# Side-chain variants of a minibinder against a Sphingomonas phosphohydrolase

The site on this Sphingomonas phosphohydrolase posed a mixed chemical problem. Its largely helical surface placed aromatic and aliphatic side chains among charged ones, so a binder had to cover nonpolar patches without leaving polar groups cut off from both water and partners.

Target sequence: MLYPDSMVAEIFATFARHGAESYGENVTQIDHALQCAQLAVDHDCADTLVAAALLHDIGRLLEPAGNDGEHYGIDARHEDIGARALATCFPPTVTEPIRLHVAAKRYLCAVDAGYRATLSDASLSSLAVQGGAMTDEEVVRFRAEPFFAEAILLRRFDDWGKRTGCPVAALESYRPLLDALISTKVRHE

Starting minibinder, 63 residues: QEENASEAFKQGIRVLRNVPDKGEAISQIQAIAEEQKSLATTSQDKSAIDHMAEAIIIKVQKR

A model of the two together, with the target as the first chain:
Amino acid sequence: MLYPDSMVAEIFATFARHGAESYGENVTQIDHALQCAQLAVDHDCADTLVAAALLHDIGRLLEPAGNDGEHYGIDARHEDIGARALATCFPPTVTEPIRLHVAAKRYLCAVDAGYRATLSDASLSSLAVQGGAMTDEEVVRFRAEPFFAEAILLRRFDDWGKRTGCPVAALESYRPLLDALISTKVRHE
Amino acid sequence: QEENASEAFKQGIRVLRNVPDKGEAISQIQAIAEEQKSLATTSQDKSAIDHMAEAIIIKVQKR
């Protein structure tokens, strides 16, 4: 069997290798990804935001050693790693919400009273390493991001998508959606 | 539980997609947020409604 040169096949292989890891959460990375994608589907989001929800943490699986560094106060920057890796094949409407989803957490901690108390223990722990709640200057800059709204929505799915025992669609069910988004990017570049 | 924020989000996204007039879209999103806040029972849900509505309104303004 020839090695597939499809980006989607590489994504699925990455989930097969590392998706069973939890990285401090009460759900596996694959379950979390599928729950977030399902939330985006259930909220009638565009396919690009569904893909962003599915793939938002893929940087943790692409460079798993970075997750260990968080124990030593080193930011893994998984949102940046994931967005850069996906940008070769996916449009900014997918990759920019992913790149911004940690900043969205820091933003909500700064502006939404009570939001910090809703964070999982793992998200709270990583918040400190990632720079904590945004300053007023950072809030102003973040609100100016073209994909600010999508990042906020994605962050809420990220927070909600941590339920044990939640039924979700299989990873394979997302193949047509991902294939279509890659084909669209190739056509427009 | 943030169920009213979830509902406000879903309705707000439909307005963003289906209502081309900016003023009308913003007015409808504000009305959705007020209705869902009247139904919400926790301060966390109410605050989430406000910030999700604000994010969608900013997207409308930038169209």

All structures and outcomes were computed rather than measured, and real binding may differ. In each round, a mutation was made in the parent, the best design so far, and judged against it.

## 1. I13N

Under I13N, the interface was predicted to become much stronger. In binder helix 1, Ile13 had only grazed target His43, Asp44 and Leu153, whereas Asn13 hydrogen-bonded to the His43 backbone. Binder helix 3 gained packing on target Ala149 and Leu153, although some polar contacts elsewhere disappeared. A short amide probably suited this exposed backbone better than a loosely packed hydrocarbon. The variant became the parent.

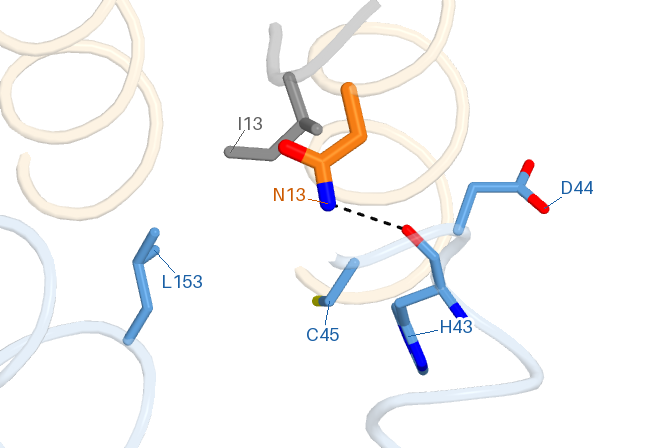
I13N beside target His43, Asp44 and Leu153, with the old side chain gray, the new one orange and target residues blue. Each close-up shows one of several predicted models, with close polar atoms joined by dashes; some don't hold up in repeat predictions, and the text doesn't count them.

## 2. Q44W

The Q44W variant was expected to bind less strongly and was set aside. In binder helix 3, tryptophan preserved the packing of Gln44 against target Thr118 but lost its hydrogen bond to the target Tyr115 backbone. The bulky indole may have been hard to accommodate, and it found no additional partner.

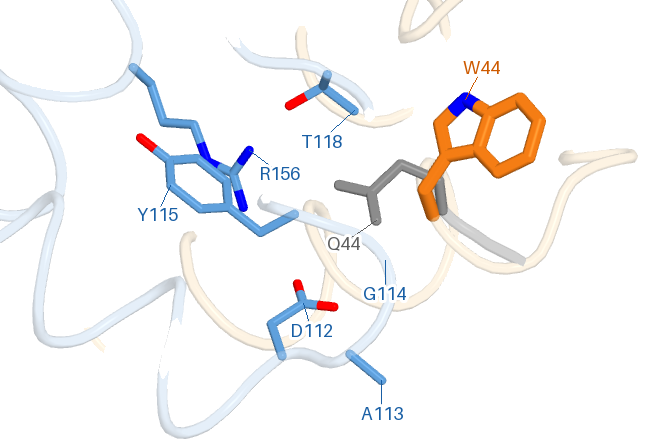
Q44W near target Gly114, Tyr115 and Thr118.

## 3. I58Q

Modelling suggested that I58Q severely hindered recognition of the target. Ile58, in binder helix 3, had rested against target Phe148 and Ala149, while glutamine reached only Phe148. A polar amide was probably a poor cover for this nonpolar patch, despite new hydrogen bonds from binder Asn13 and Arg17 to the target Asp44 backbone.

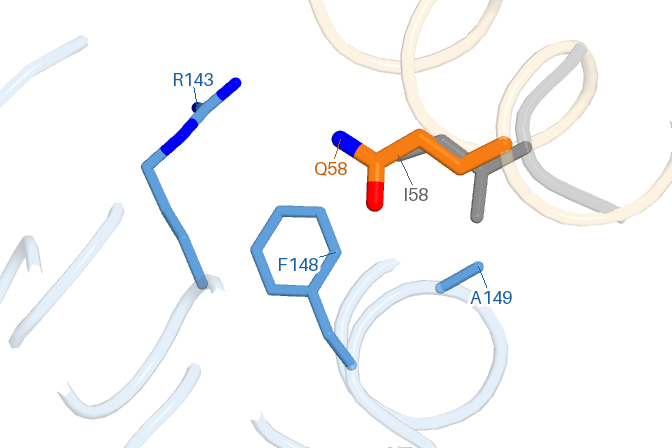
I58Q near target Arg143, Phe148 and Ala149.

## 4. Q44E

Carrying Q44E, the binder was predicted to be comparable to the parent, which was retained, as after any tie. Glutamate lay against target Gly114 and Thr118 without bonding to the Tyr115 backbone. That bond therefore seemed dispensable, leaving bulk as the likelier problem with tryptophan.

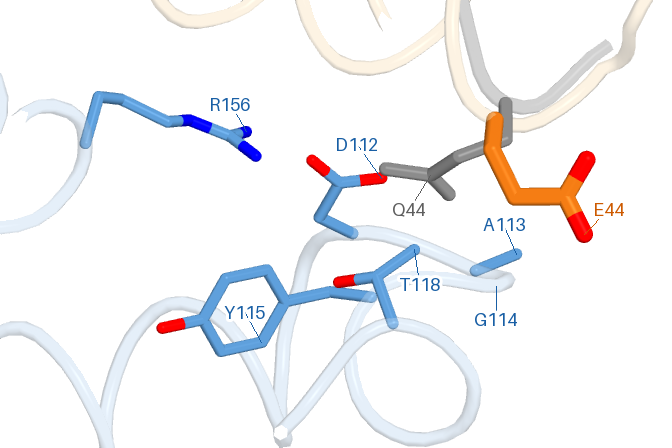
Q44E near target Gly114, Tyr115 and Thr118.

## 5. R14M

Under R14M, the modelled interface became neither stronger nor weaker. Arg14, in binder helix 1, had formed a salt bridge with target Asp44, which methionine merely brushed. The ion pair apparently contributed little, as is common where water competes for both charges.

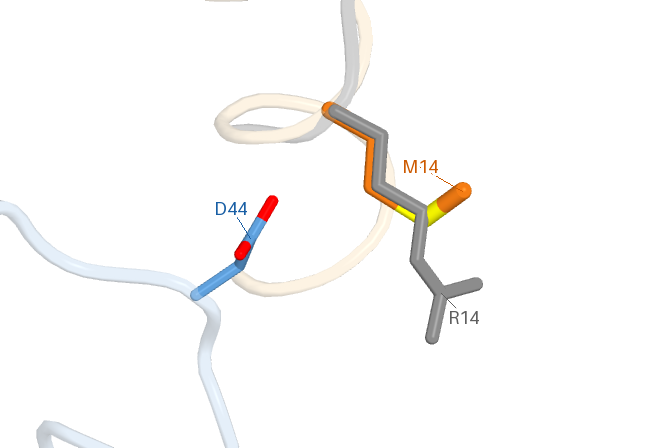
R14M beside target Asp44.

## 6. I56L

The I56L variant was expected to bind about as strongly as the parent. Moving the side-chain branch loosened the contact between this helix 3 position and target Leu153, while binder Lys59 gained a salt bridge with target Glu150. These changes may have been minor or may have offset each other.

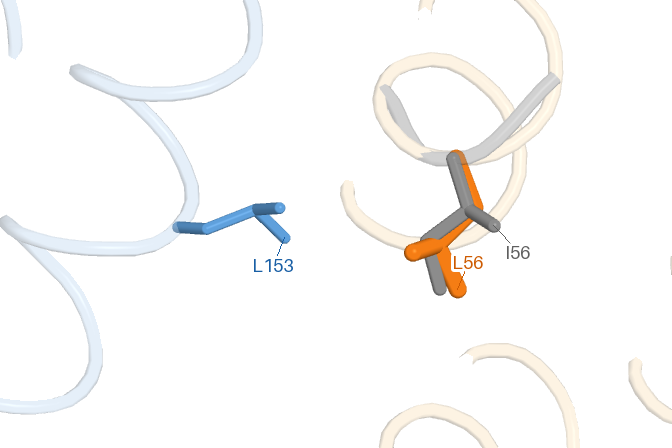
I56L beside target Leu153.

## 7. F9R

Modelling suggested that F9R greatly impaired recognition. Phe9, in binder helix 1, had nestled among target His43, Cys45, Leu153, Phe157 and Trp160. The variant could not be placed reliably, so its contacts were unknown. Burying a charge in this largely hydrophobic pocket was the likely obstacle.

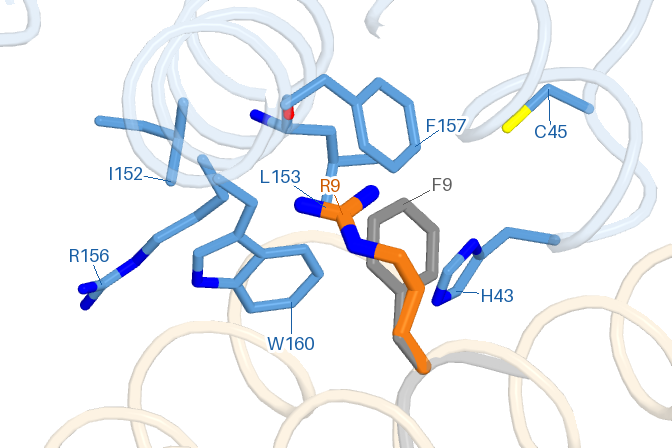
F9R, with the variant laid onto the parent's pose, among target His43, Leu153, Phe157 and Trp160.

## 8. E2Q

Carrying E2Q, the binder matched the parent in predicted strength. Glu2, in the binder's N-terminal loop, had paired with target Arg156 and had both packed against and hydrogen-bonded to target Trp160. Glutamine gave up the salt bridge but preserved both Trp160 contacts, suggesting that the charge was unnecessary.

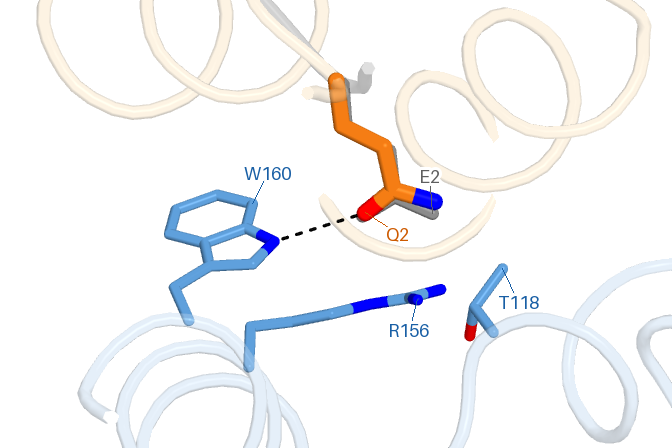
E2Q near target Arg156 and Trp160.

## 9. Q1S

Under Q1S, the computed strength of the interface stayed about the same. Neither glutamine nor serine engaged the target consistently from the binder's first position, which probably explained the indifference.

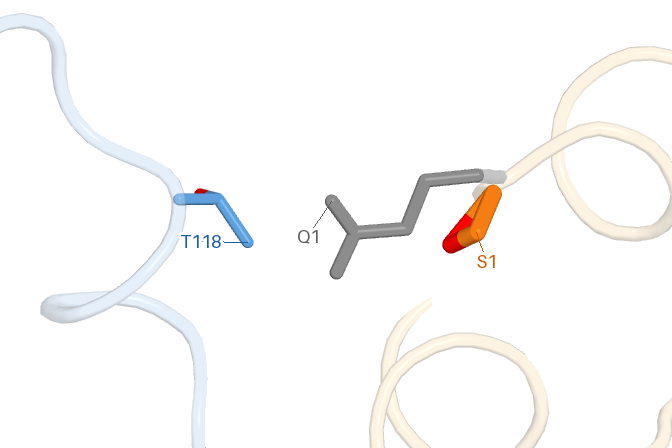
Q1S shown with target Thr118.

## 10. E54I

The E54I variant was expected to bind far less strongly. Glu54, in binder helix 3, had formed a salt bridge with target Arg143, and the variant yielded no dependable binding geometry. Isoleucine cannot complement a positive charge, so this ion pair may have helped to position the helix.

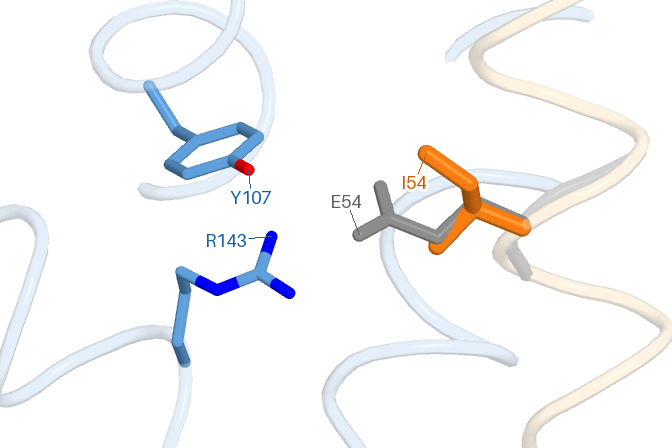
E54I, with the variant laid onto the parent's pose, near target Tyr107 and Arg143.

## 11. A55F

Modelling suggested that A55F strongly hindered recognition. Ala55, in binder helix 3, had fitted against target Ala149, Ile152 and Leu153. Phenylalanine instead met target Phe148 and Ile152, and binder Phe9 lost its packing with target Cys45, Phe157 and Trp160. The larger side chain probably acted as a wedge, disturbing the fit of helix 1 as well.

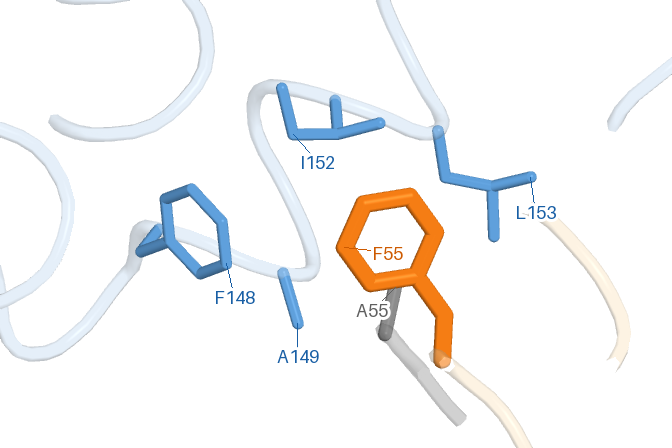
A55F among target Phe148, Ala149, Ile152 and Leu153.

## 12. K62G

Carrying K62G, the binder was predicted to perform much like the parent. Lys62, near the end of binder helix 3, had hydrogen-bonded to the target Pro146 backbone, whereas glycine made no lasting contact. This peripheral bond appeared expendable.

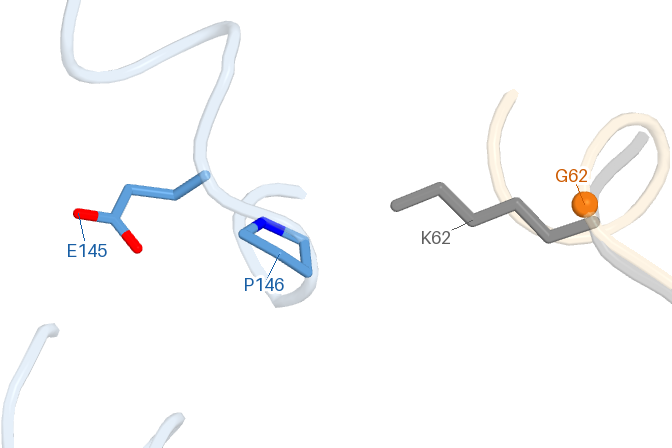
K62G near target Glu145 and Pro146.

## 13. K10R

Under K10R, the modelled interface neither gained nor lost appreciable strength. In binder helix 1, arginine lay against target His43 as lysine had, and added a hydrogen bond to the target Asp42 backbone. Binder Ser6 also gained a backbone hydrogen bond with target His43. The contacts did not explain why these additions brought no benefit.

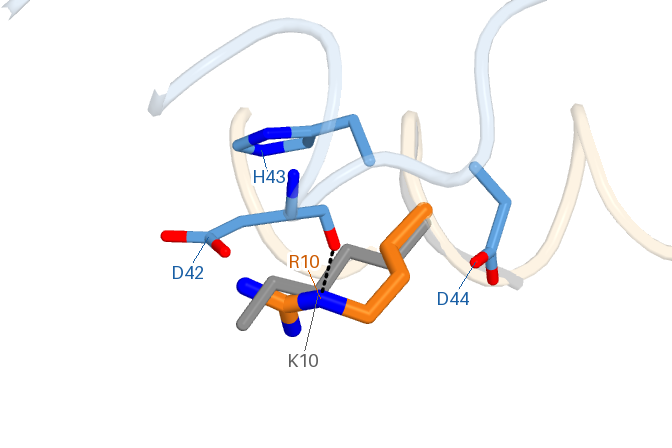
K10R near target Asp42, His43 and Asp44.

## 14. I58W

The I58W variant was expected to bind less strongly. Tryptophan maintained the contacts with target Phe148 and Ala149 and extended to Pro146, but binder Ile56 lost its packing on target Leu153. Together with I58Q, this suggested that the position needed a side chain both nonpolar and compact.

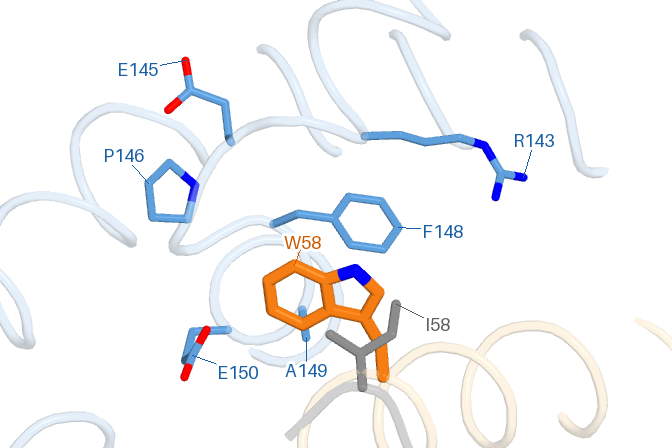
I58W near target Pro146, Phe148 and Ala149.

## 15. E2I

Modelling suggested that E2I sharply reduced recognition. Isoleucine still touched target Trp160 but lacked both the hydrogen bond to it and the salt bridge with target Arg156. Binder Ile56 also slipped from target Leu153. Since uncharged glutamine had been tolerated, the missing hydrogen bond, or polarity more generally, was the likelier cause.

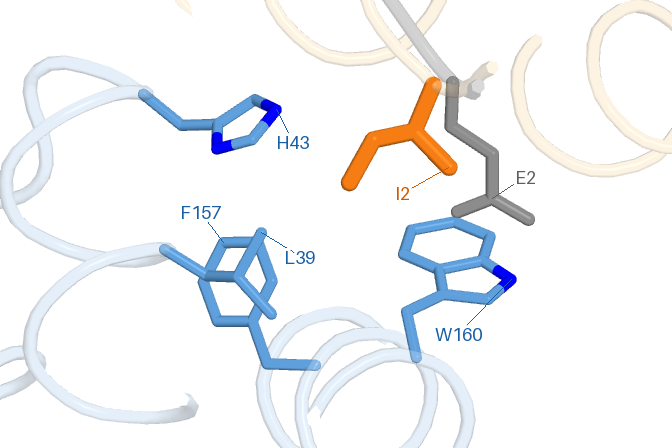
E2I, with the parent laid onto the variant's pose, near target His43, Phe157 and Trp160.

## 16. F9M

Carrying F9M, the binder was predicted to bind more strongly than the parent. Methionine retained packing with target His43, Leu153, Phe157 and Trp160, and exchanged Cys45 for Arg156. Its flexible, uncharged chain may have followed the pocket better than a rigid ring, without the burial cost of arginine. I13N+F9M became the parent.

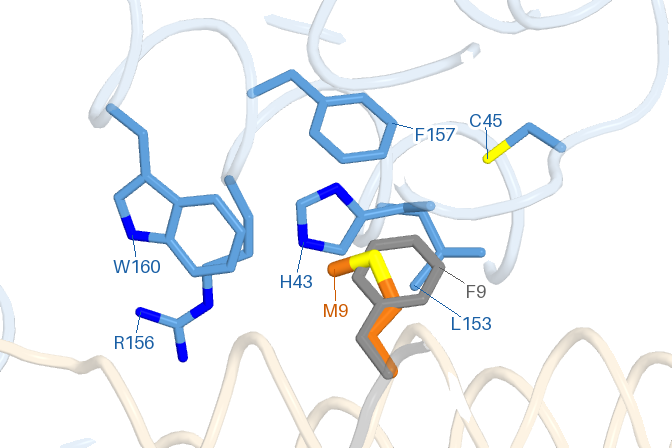
F9M among target His43, Cys45, Leu153, Arg156, Phe157 and Trp160.

## 17. R14H

Under R14H, the predicted interface remained about as strong. In this parent, binder Arg14 leaned on target Asp44, which histidine scarcely reached. As with methionine, loosening that contact seemed to cost little.

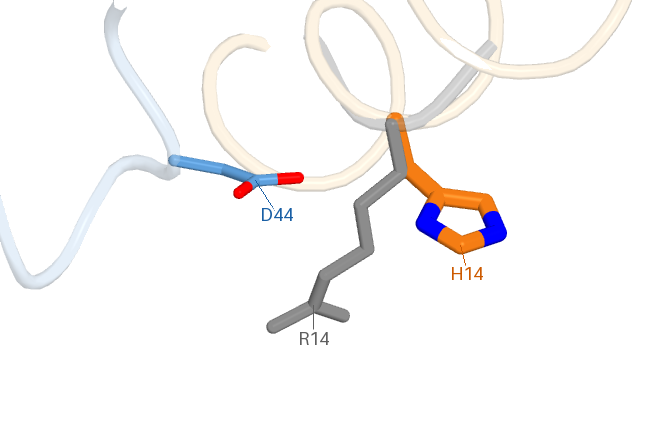
R14H beside target Asp44.

## 18. Q1R

The Q1R variant was expected to bind about as well as the parent. Like glutamine, arginine found no stable partner on the target, again suggesting that the binder's first residue lay outside the working interface.

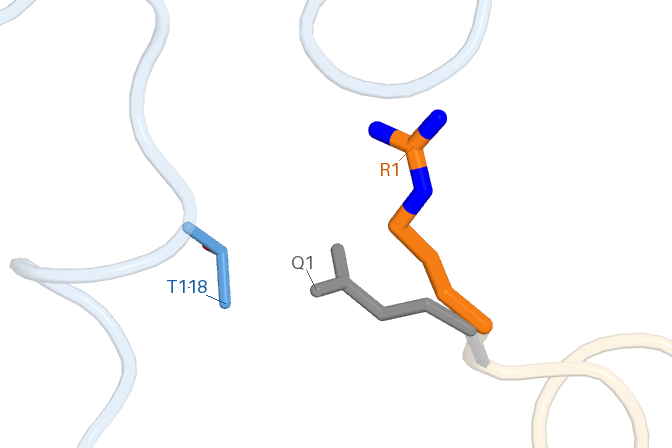
Q1R shown with target Thr118.

## The final design and the target's preferences

The best design overall was I13N+F9M, predicted to bind far better than the start, with a confidently modelled interface.

Final sequence: QEENASEAMKQGNRVLRNVPDKGEAISQIQAIAEEQKSLATTSQDKSAIDHMAEAIIIKVQKR

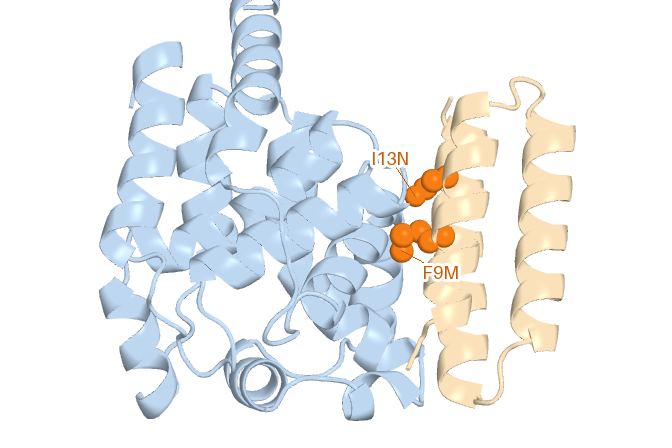
The final complex, with the target pale blue, the binder pale orange and the side chains from I13N+F9M as orange spheres.

The predictions favored a closely fitted nonpolar core spanning binder helices 1 and 3. Position 9 needed a hydrophobic side chain, preferably methionine, against target Leu153, Phe157 and Trp160. Small Ala55 and compact Ile58 on the binder suited the target surface around Phe148, Ala149 and Ile152.

Around that core, they favored specific polar partners: binder Asn13 for the target His43 backbone, binder Glu54 for target Arg143, and glutamate or glutamine at binder position 2 for target Trp160. Binder positions 1, 10, 14, 56 and 62 tolerated the mutations tried, and position 44 accepted glutamate.

The changes to avoid, according to the predictions, were a positive charge at position 9, large aromatic rings at 44, 55 or 58, a polar amide at 58, and hydrocarbon side chains in place of the polar groups at 2, 13 and 54.